# Design review: an antibody Fv against a cystatin-A-like protein

The target is a cystatin-A-like protein from Ovalentaria: MTDFCHEGWSETEPATEEIQRICDEVKGQVEERTNTKYGIFRALQYRSQVVEGMNYLIKIHAGGFIYLHVMVFEAYGGKLSVIGVEEGHTKEDPLVPF

The starting Fv, numbered sequentially along each chain, is: VH: EVQLVESGGGLVQPKGSLKLSCAASGFTFGEDMMNWVRQAPGKGLEWVARILSKKFDYVTYYADSVKDRFTISRDDSQSMLYLQMNNLKTEDTAMYYCVRRNSDYWGQGTSVTVSS VL: DIQMTQSPASLSASVGETVTITCRASGNVHGFLAWFQQKQGKSPQLLVYNAKSLADGVPSRFSGSGSGTQYSLKINSLQPEDFGSYYCQHYRGAEPTFGGGTKLEIK

The predicted pose of the binder on its target:
Amino acid sequence: MTDFCHEGWSETEPATEEIQRICDEVKGQVEERTNTKYGIFRALQYRSQVVEGMNYLIKIHAGGFIYLHVMVFEAYGGKLSVIGVEEGHTKEDPLVPF
Amino acid sequence: EVQLVESGGGLVQPKGSLKLSCAASGFTFGEDMMNWVRQAPGKGLEWVARILSKKFDYVTYYADSVKDRFTISRDDSQSMLYLQMNNLKTEDTAMYYCVRRNSDYWGQGTSVTVSS
Amino acid sequence: DIQMTQSPASLSASVGETVTITCRASGNVHGFLAWFQQKQGKSPQLLVYNAKSLADGVPSRFSGSGSGTQYSLKINSLQPEDFGSYYCQHYRGAEPTFGGGTKLEIK
Repeated sequence: MTDFCHEGWSETEPATEEIQRICDEVKGQVEERTNTKYGIFRALQYRSQVVEGMNYLIKIHAGGFIYLHVMVFEAYGGKLSVIGVEEGHTKEDPLVPF
Repeated sequence: EVQLVESGGGLVQPKGSLKLSCAASGFTFGEDMMNWVRQAPGKGLEWVARILSKKFDYVTYYADSVKDRFTISRDDSQSMLYLQMNNLKTEDTAMYYCVRRNSDYWGQGTSVTVSS
Repeated sequence: DIQMTQSPASLSASVGETVTITCRASGNVHGFLAWFQQKQGKSPQLLVYNAKSLADGVPSRFSGSGSGTQYSLKINSLQPEDFGSYYCQHYRGAEPTFGGGTKLEIK
């Protein structure tokens, strides 16, 4: 629990093209969890954490005033799974691991 | 305190076999992925193999140089990590380290010499 | 597989000098890079993780930097105990790899 590789979330960083590709790939999983279809699905910011794989916590603008915080796990080999979604955020809300 | 203690090294002839062990203590062994890393005499570090925790189904990964010859395994009930090395070659001569997670803790190593 | 190219392979410097060691990754490692010190006859020890975070007990004269594919370790005000070998390692993925190492010799 106190070991650097499993407890260290990065600082919040602007989304990159790679983070956007992750969001696009998991969009269907997010939509299934929220029972909502999104026309806009733009990653704004993220934090990352090394585990046995990678965790990403991503702030997504999903149109209008809809902002999501999405936790994505990337397994070795690249398979992406949504492991959590928080709805009802604002653009300014900080990314806090959940 | 985290401790990793390797054993089982020695002198072996080419095409021989050897099994290395690592006894772990001071942490919850079963929750962490584990690795073997080696260092040939006077050379740099080379990652050899990785085994994931039970949560991730004990999936294993190997460097190309050892694939199909080496097998990493673990026994969580005994807090033991193993490396079965078969069809050994002289280039496998190295100090072998037991390494936790992404290399945060290292054992002191066990020496393997493959020589005629 | 991402390969790490570490330079220089060897380096001589005097006590009190500042030195910099670099690693270049063949692909983006996203800051998932660590630096290790290995003294003669000893196991490697972690210095820096996540590119710029110091491990516990590491003196503040060590610092890591970089992003993407380019990373550096800087040692300010070099001390006699700093000589030895240094390695970078990426851990972006299932198969981590090490740089070739830098031998730091104190003049």

All structures and binding outcomes here are computed predictions rather than measurements.

## 1. Light-chain G93 and A94

This mutant makes two light-chain edits in CDR-L3: G to D at position 93 and A to D at position 94. Its predicted engagement of the target wanes sharply compared with the starting design. Beforehand, light-chain A94 rests against target Y76, which light-chain G93 only grazes. Two carboxylates may be poor neighbors for that aromatic ring, but the mutant cannot be placed reliably on the target.

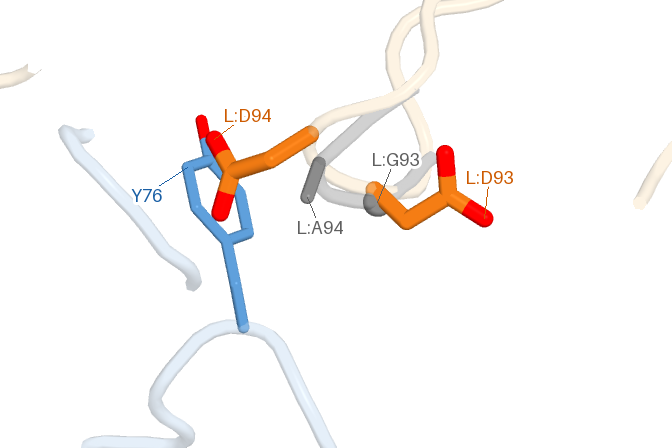
Light-chain G to D at position 93 and A to D at position 94, overlaid on the earlier pose, with old side chains gray, new ones orange and target Y76 blue. In every panel, a dashed line is a polar contact in that particular model; the discussion ignores those that don't recur across predictions.

## 2. Light-chain Y49 and R92

The light-chain edits are Y to I at framework position 49 and R to N at CDR-L3 position 92. What they are predicted to do to binding is weaken it. Light-chain Y49 lies against target F4, while light-chain R92 forms salt bridges with target E18 and E74 and a hydrogen bond with target Y56. A short, neutral asparagine cannot supply those salt bridges, although the new pose is uncertain and either edit could be responsible.

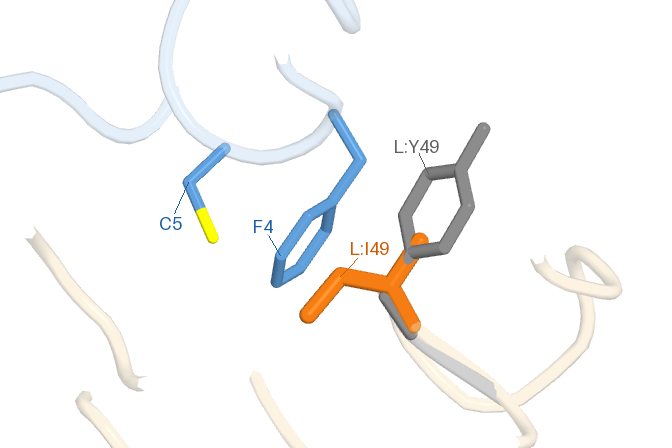
Light-chain Y to I at position 49, overlaid on the earlier pose, with target F4 and C5.

## 3. Heavy-chain F56 and R100

The heavy-chain edits are F to Y at CDR-H2 position 56 and R to A at CDR-H3 position 100. The mutant's predicted affinity is about the same as that of the running best, so neither is kept. The tyrosine covers target E52 and F73 as the phenylalanine does, and heavy-chain R100 has no lasting target contact to lose. The backbone hydrogen bond from heavy-chain M33 to target E52 disappears without evident net cost.

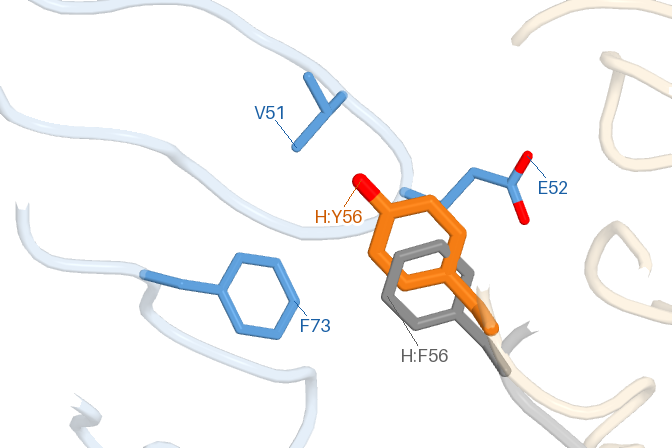
Heavy-chain F to Y at position 56, with target V51, E52 and F73.

## 4. Heavy-chain S53 and light-chain A94

This mutant pairs S to Y at heavy-chain position 53 with A to F at light-chain position 94. According to the prediction, it is far worse at holding the target. Heavy-chain S53, in CDR-H2, hydrogen bonds to target E52 through both backbone and side chain, and light-chain A94 meets target Y76. Aromatic rings may crowd either site, though no dependable pose shows this.

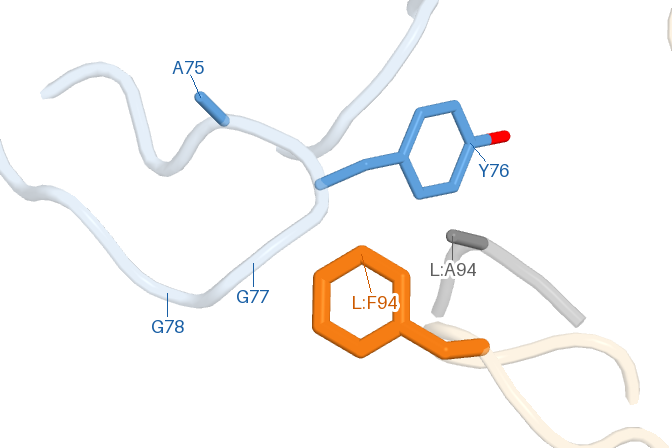
Light-chain A to F at position 94, with target A75, Y76, G77 and G78.

## 5. Heavy-chain S53 and light-chain A94

Here the edits are S to T at heavy-chain position 53 and A to P at light-chain position 94. In this binder, they greatly reduce modelled binding. Threonine keeps a hydroxyl but adds a methyl group near target E52, while proline constrains the loop beside target Y76. The pose is unresolved, but the result suggests that at least one site is sensitive to modest changes in shape.

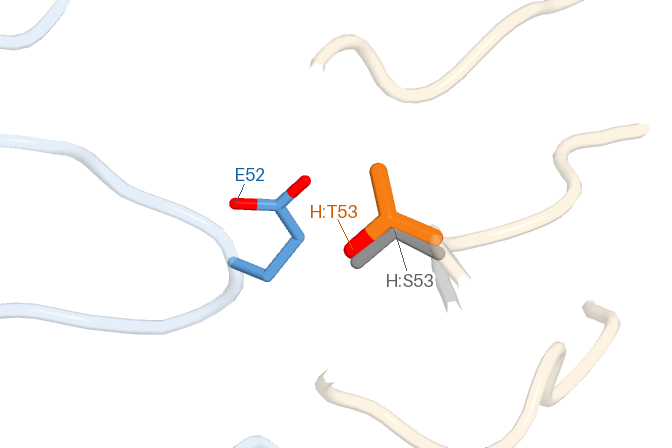
Heavy-chain S to T at position 53, with target E52.

## 6. Heavy-chain F56 and light-chain N50

This mutant combines F to W at heavy-chain position 56 with N to E at light-chain position 50, in CDR-L2. Against the target, it is predicted to perform worse than the running best. Heavy-chain F56 lies against target E52 and F73, whereas light-chain N50 scarcely reaches target G8. With no trustworthy new pose, the effects of the larger ring and the added charge remain unclear.

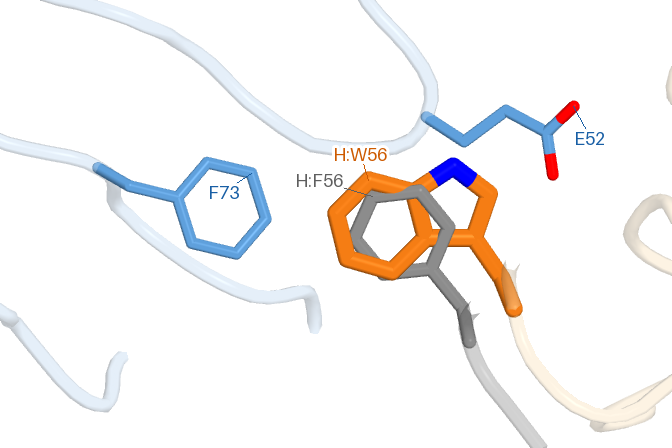
Heavy-chain F to W at position 56, with target E52 and F73.

## 7. Heavy-chain L52

The only edit is L to V at heavy-chain position 52, in CDR-H2. Computed engagement of the target wanes, and the starting design remains the running best. The leucine touches both target E52 and Y76. Valine is shorter and branches nearer the backbone, so it plausibly cannot span the two, although its placement is uncertain.

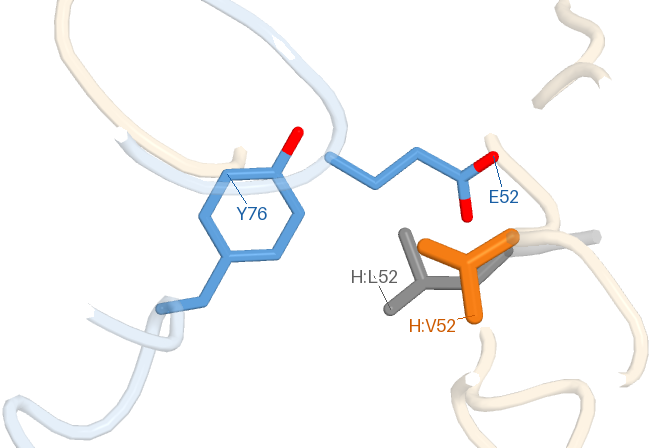
Heavy-chain L to V at position 52, with target E52 and Y76.

## 8. Light-chain F32

The edit is F to V at light-chain position 32, in CDR-L1. What it does to predicted binding is strengthen it, and this mutant becomes the running best. The phenylalanine contacts target S48, V50 and M54, while the valine keeps only target V50. Fewer contacts do not explain a gain, but a compact aliphatic group may fit this hydrophobic strand surface more comfortably than a rigid ring.

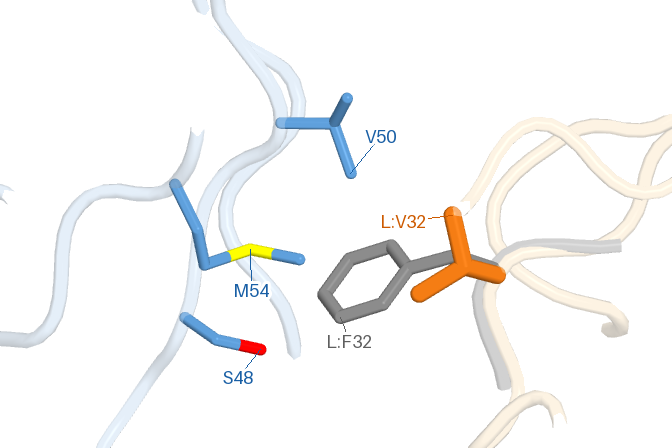
Light-chain F to V at position 32, with target S48, V50 and M54.

## 9. Heavy-chain E31

The edit is E to D at heavy-chain position 31, in CDR-H1. Modelled affinity seems about the same as that of the running best, and the edit is not retained. Either acid only brushes target E52. Elsewhere, heavy-chain D104 gains contact with target H6, and heavy-chain R101 loses its salt bridge to target D3.

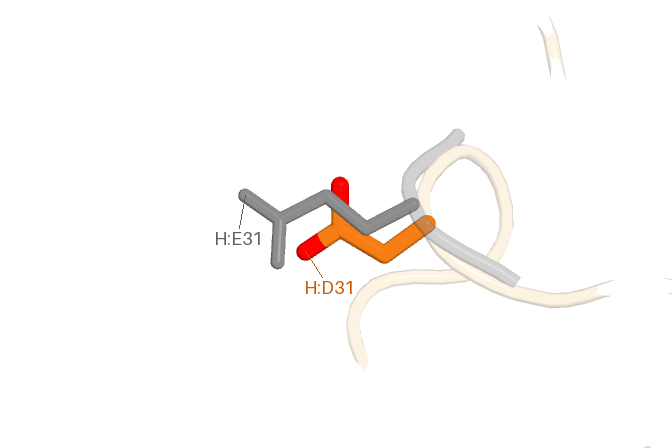
Heavy-chain E to D at position 31, with no target residue near enough to draw.

## 10. Heavy-chain R101

The edit is R to Q at heavy-chain position 101, in CDR-H3. According to the prediction, it makes the binder worse at holding the target. The arginine's salt bridge with target D3 gives way to glutamine resting on target H6. Positive charge probably suits the target's acidic N-terminal loop, though mutant 9 loses the same bridge without penalty, so that pairing alone is an incomplete explanation.

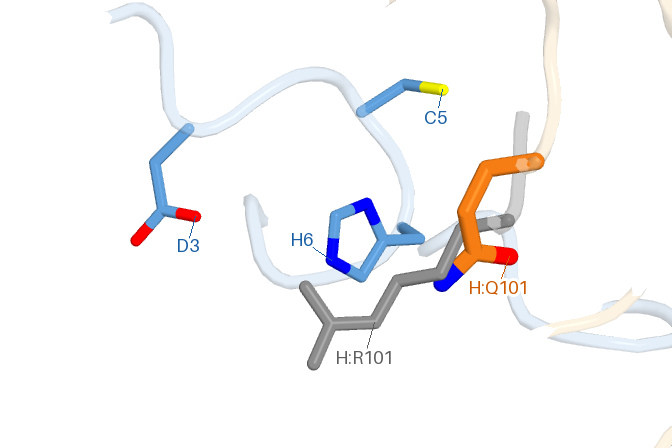
Heavy-chain R to Q at position 101, with target D3, C5 and H6.

## 11. Heavy-chain R50 and S53

Both heavy-chain edits fall in CDR-H2: R to Q at position 50 and S to Y at position 53. Together they reduce predicted binding severely. The arginine hydrogen bonds to target Y76 and the serine to target E52, so two polar anchors are at risk. No reliable pose emerges, and although mutant 4 shares this tyrosine, neither mutant isolates it.

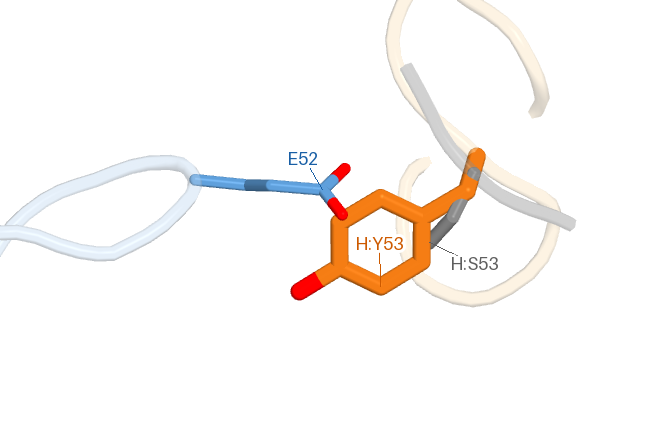
Heavy-chain S to Y at position 53, overlaid on the earlier pose, with target E52.

## 12. Light-chain Y49 and A94

The light-chain edits are Y to L at position 49 and A to V at position 94. The mutant is expected to perform worse against the target than the running best. The valine still meets target Y76, but the leucine loses the tyrosine's contact with target F4 and finds no stable replacement. The binder also shifts, and the salt bridge from heavy-chain R101 to target D3 is lost. As in mutant 2, removing the aromatic ring may contribute.

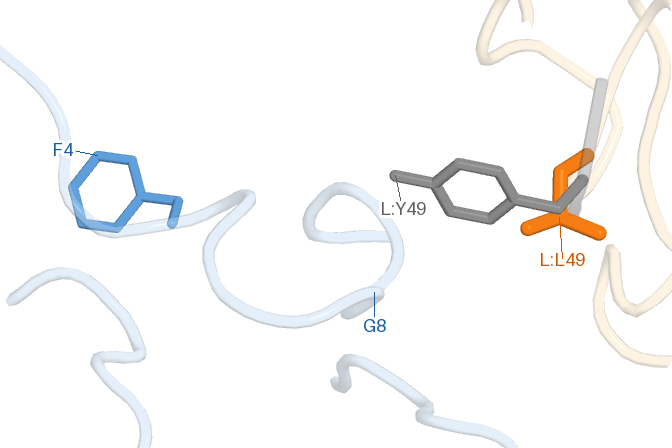
Light-chain Y to L at position 49, with target F4 and G8.

## 13. Heavy-chain F56 and light-chain H30

This mutant pairs F to E at heavy-chain position 56 with H to L at light-chain position 30, in CDR-L1. Its computed affinity is higher than that of the running best, and both edits carry forward. Where the histidine hardly reaches target E18, the leucine nestles against E18 and I19 on the target's helix and Y56 on its strand. The pose moves, and light-chain N28 and R92 also settle against target E18.

Heavy-chain E56 gives up target F73 and puts a negative charge beside target E52. The leucine's packing may outweigh that repulsion, but the edits are not tested separately.

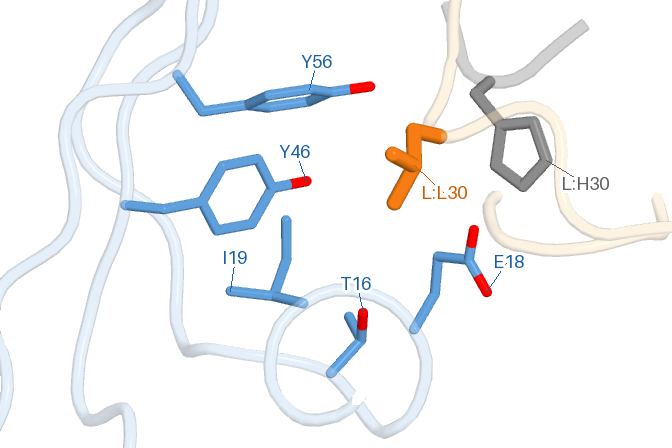
Light-chain H to L at position 30, with target T16, E18, I19, Y46 and Y56.

## 14. Heavy-chain D32 and E56

The heavy-chain edits are D to K at CDR-H1 position 32 and E to M at position 56. According to the prediction, they make the binder better at holding the target, giving a new running best. The aspartate only skims target H6 and E52, whereas the lysine forms a salt bridge with target E7. Methionine keeps contact with target E52 without the repulsion, and heavy-chain R50 gains packing against target Y76. Both edits remove an acid facing an acidic surface, so either or both may help.

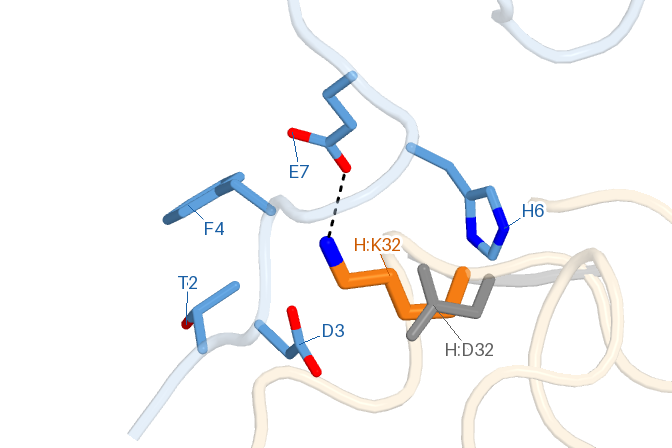
Heavy-chain D to K at position 32, with target T2, D3, F4, H6 and E7.

## 15. Heavy-chain N102 and light-chain N28

The edits are N to V at heavy-chain position 102, in CDR-H3, and N to Y at light-chain position 28, in CDR-L1. They leave predicted binding essentially unaltered and are not kept. The valine replaces glancing contacts with packing and a backbone hydrogen bond to target H6, which heavy-chain R101 and light-chain L46 also engage in new ways. The tyrosine retains target E18 and adds a hydrogen bond to target E17. Heavy-chain M33, however, loses its backbone hydrogen bond to target E52, possibly offsetting these additions.

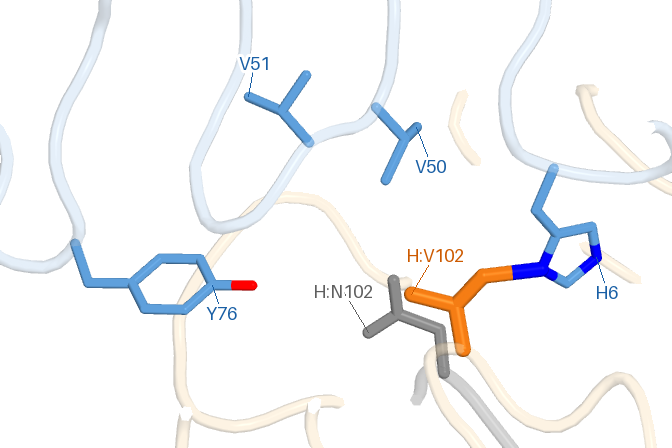
Heavy-chain N to V at position 102, with target H6, V50, V51 and Y76.

## 16. Heavy-chain S53

The single edit is S to E at heavy-chain position 53. In the prediction, this mutant performs worse than the running best. The serine's hydrogen bonds to target E52 give way to contact between two like charges. Heavy-chain M33 also loses its backbone hydrogen bond to target E52 and its packing against target E52 and Y76. The serine therefore appears to support the neighboring contacts as well as its own.

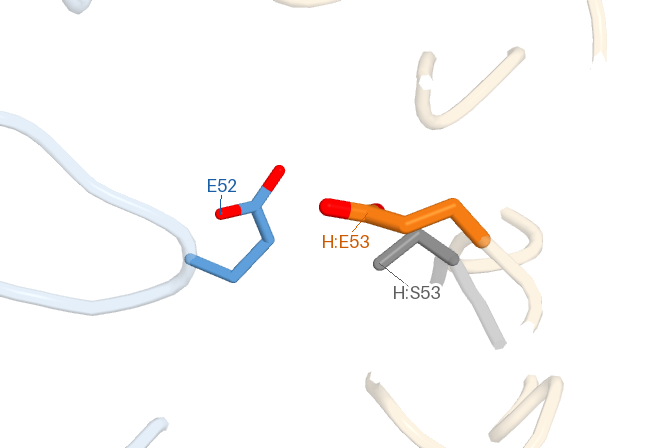
Heavy-chain S to E at position 53, with target E52.

## 17. Heavy-chain M56 and R101

The heavy-chain edits are M to E at position 56 and R to K at position 101. Modelled engagement of the target wanes relative to the running best. The glutamate restores a like charge beside target E52, and the pose changes. The arginine by now lies against target H6 and forms a salt bridge with target E7, while the lysine holds no consistent contact. Charge alone may not replace arginine's reach and broad guanidinium group, though either edit could explain the loss.

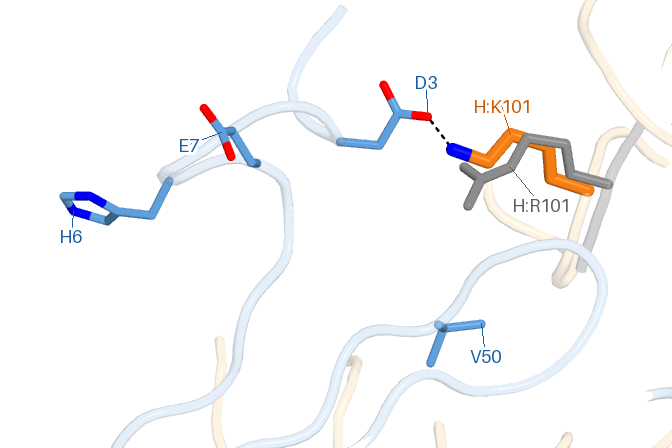
Heavy-chain R to K at position 101, with target D3, H6, E7 and V50.

## The overall best design

Mutant 14 is the overall best, with predicted binding far better than the start. It carries heavy-chain D to K at position 32 and F to M at position 56, plus light-chain H to L at position 30 and F to V at position 32.

Its sequence is: VH: EVQLVESGGGLVQPKGSLKLSCAASGFTFGEKMMNWVRQAPGKGLEWVARILSKKMDYVTYYADSVKDRFTISRDDSQSMLYLQMNNLKTEDTAMYYCVRRNSDYWGQGTSVTVSS VL: DIQMTQSPASLSASVGETVTITCRASGNVLGVLAWFQQKQGKSPQLLVYNAKSLADGVPSRFSGSGSGTQYSLKINSLQPEDFGSYYCQHYRGAEPTFGGGTKLEIK

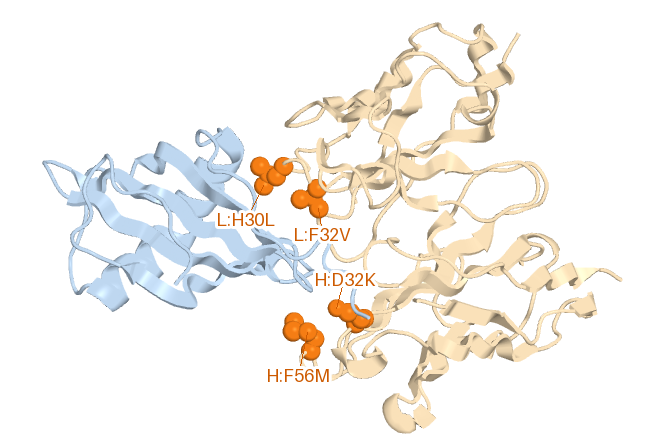
The final complex, with the target pale blue, the binder pale orange and side chains that differ from the start as orange spheres.

## What this target wants from a binder

Around target E52 and Y76, the predictions favor a small hydrogen-bonding serine at heavy-chain position 53 and leucine over valine at heavy-chain position 52. Heavy-chain M33, R50, Y61 and the uncharged M56 complete this region, together with the small light-chain A94.

Near the target's other acids, they favor positive side chains: heavy-chain K32 and R101 at target E7, and light-chain R92 at target E18 and E74. On its hydrophobic surface, they favor aliphatic ones: light-chain V32 at target V50 and M54, and light-chain L30 at target I19 and Y56. Of these, only heavy-chain R101 and light-chain V32 are supported by single edits.

The predictions disfavor an acid at heavy-chain position 53 and glutamine at heavy-chain position 101. On the weaker evidence of paired edits, they also disfavor other enlargements of heavy-chain S53, replacing light-chain A94 and removing the ring of light-chain Y49.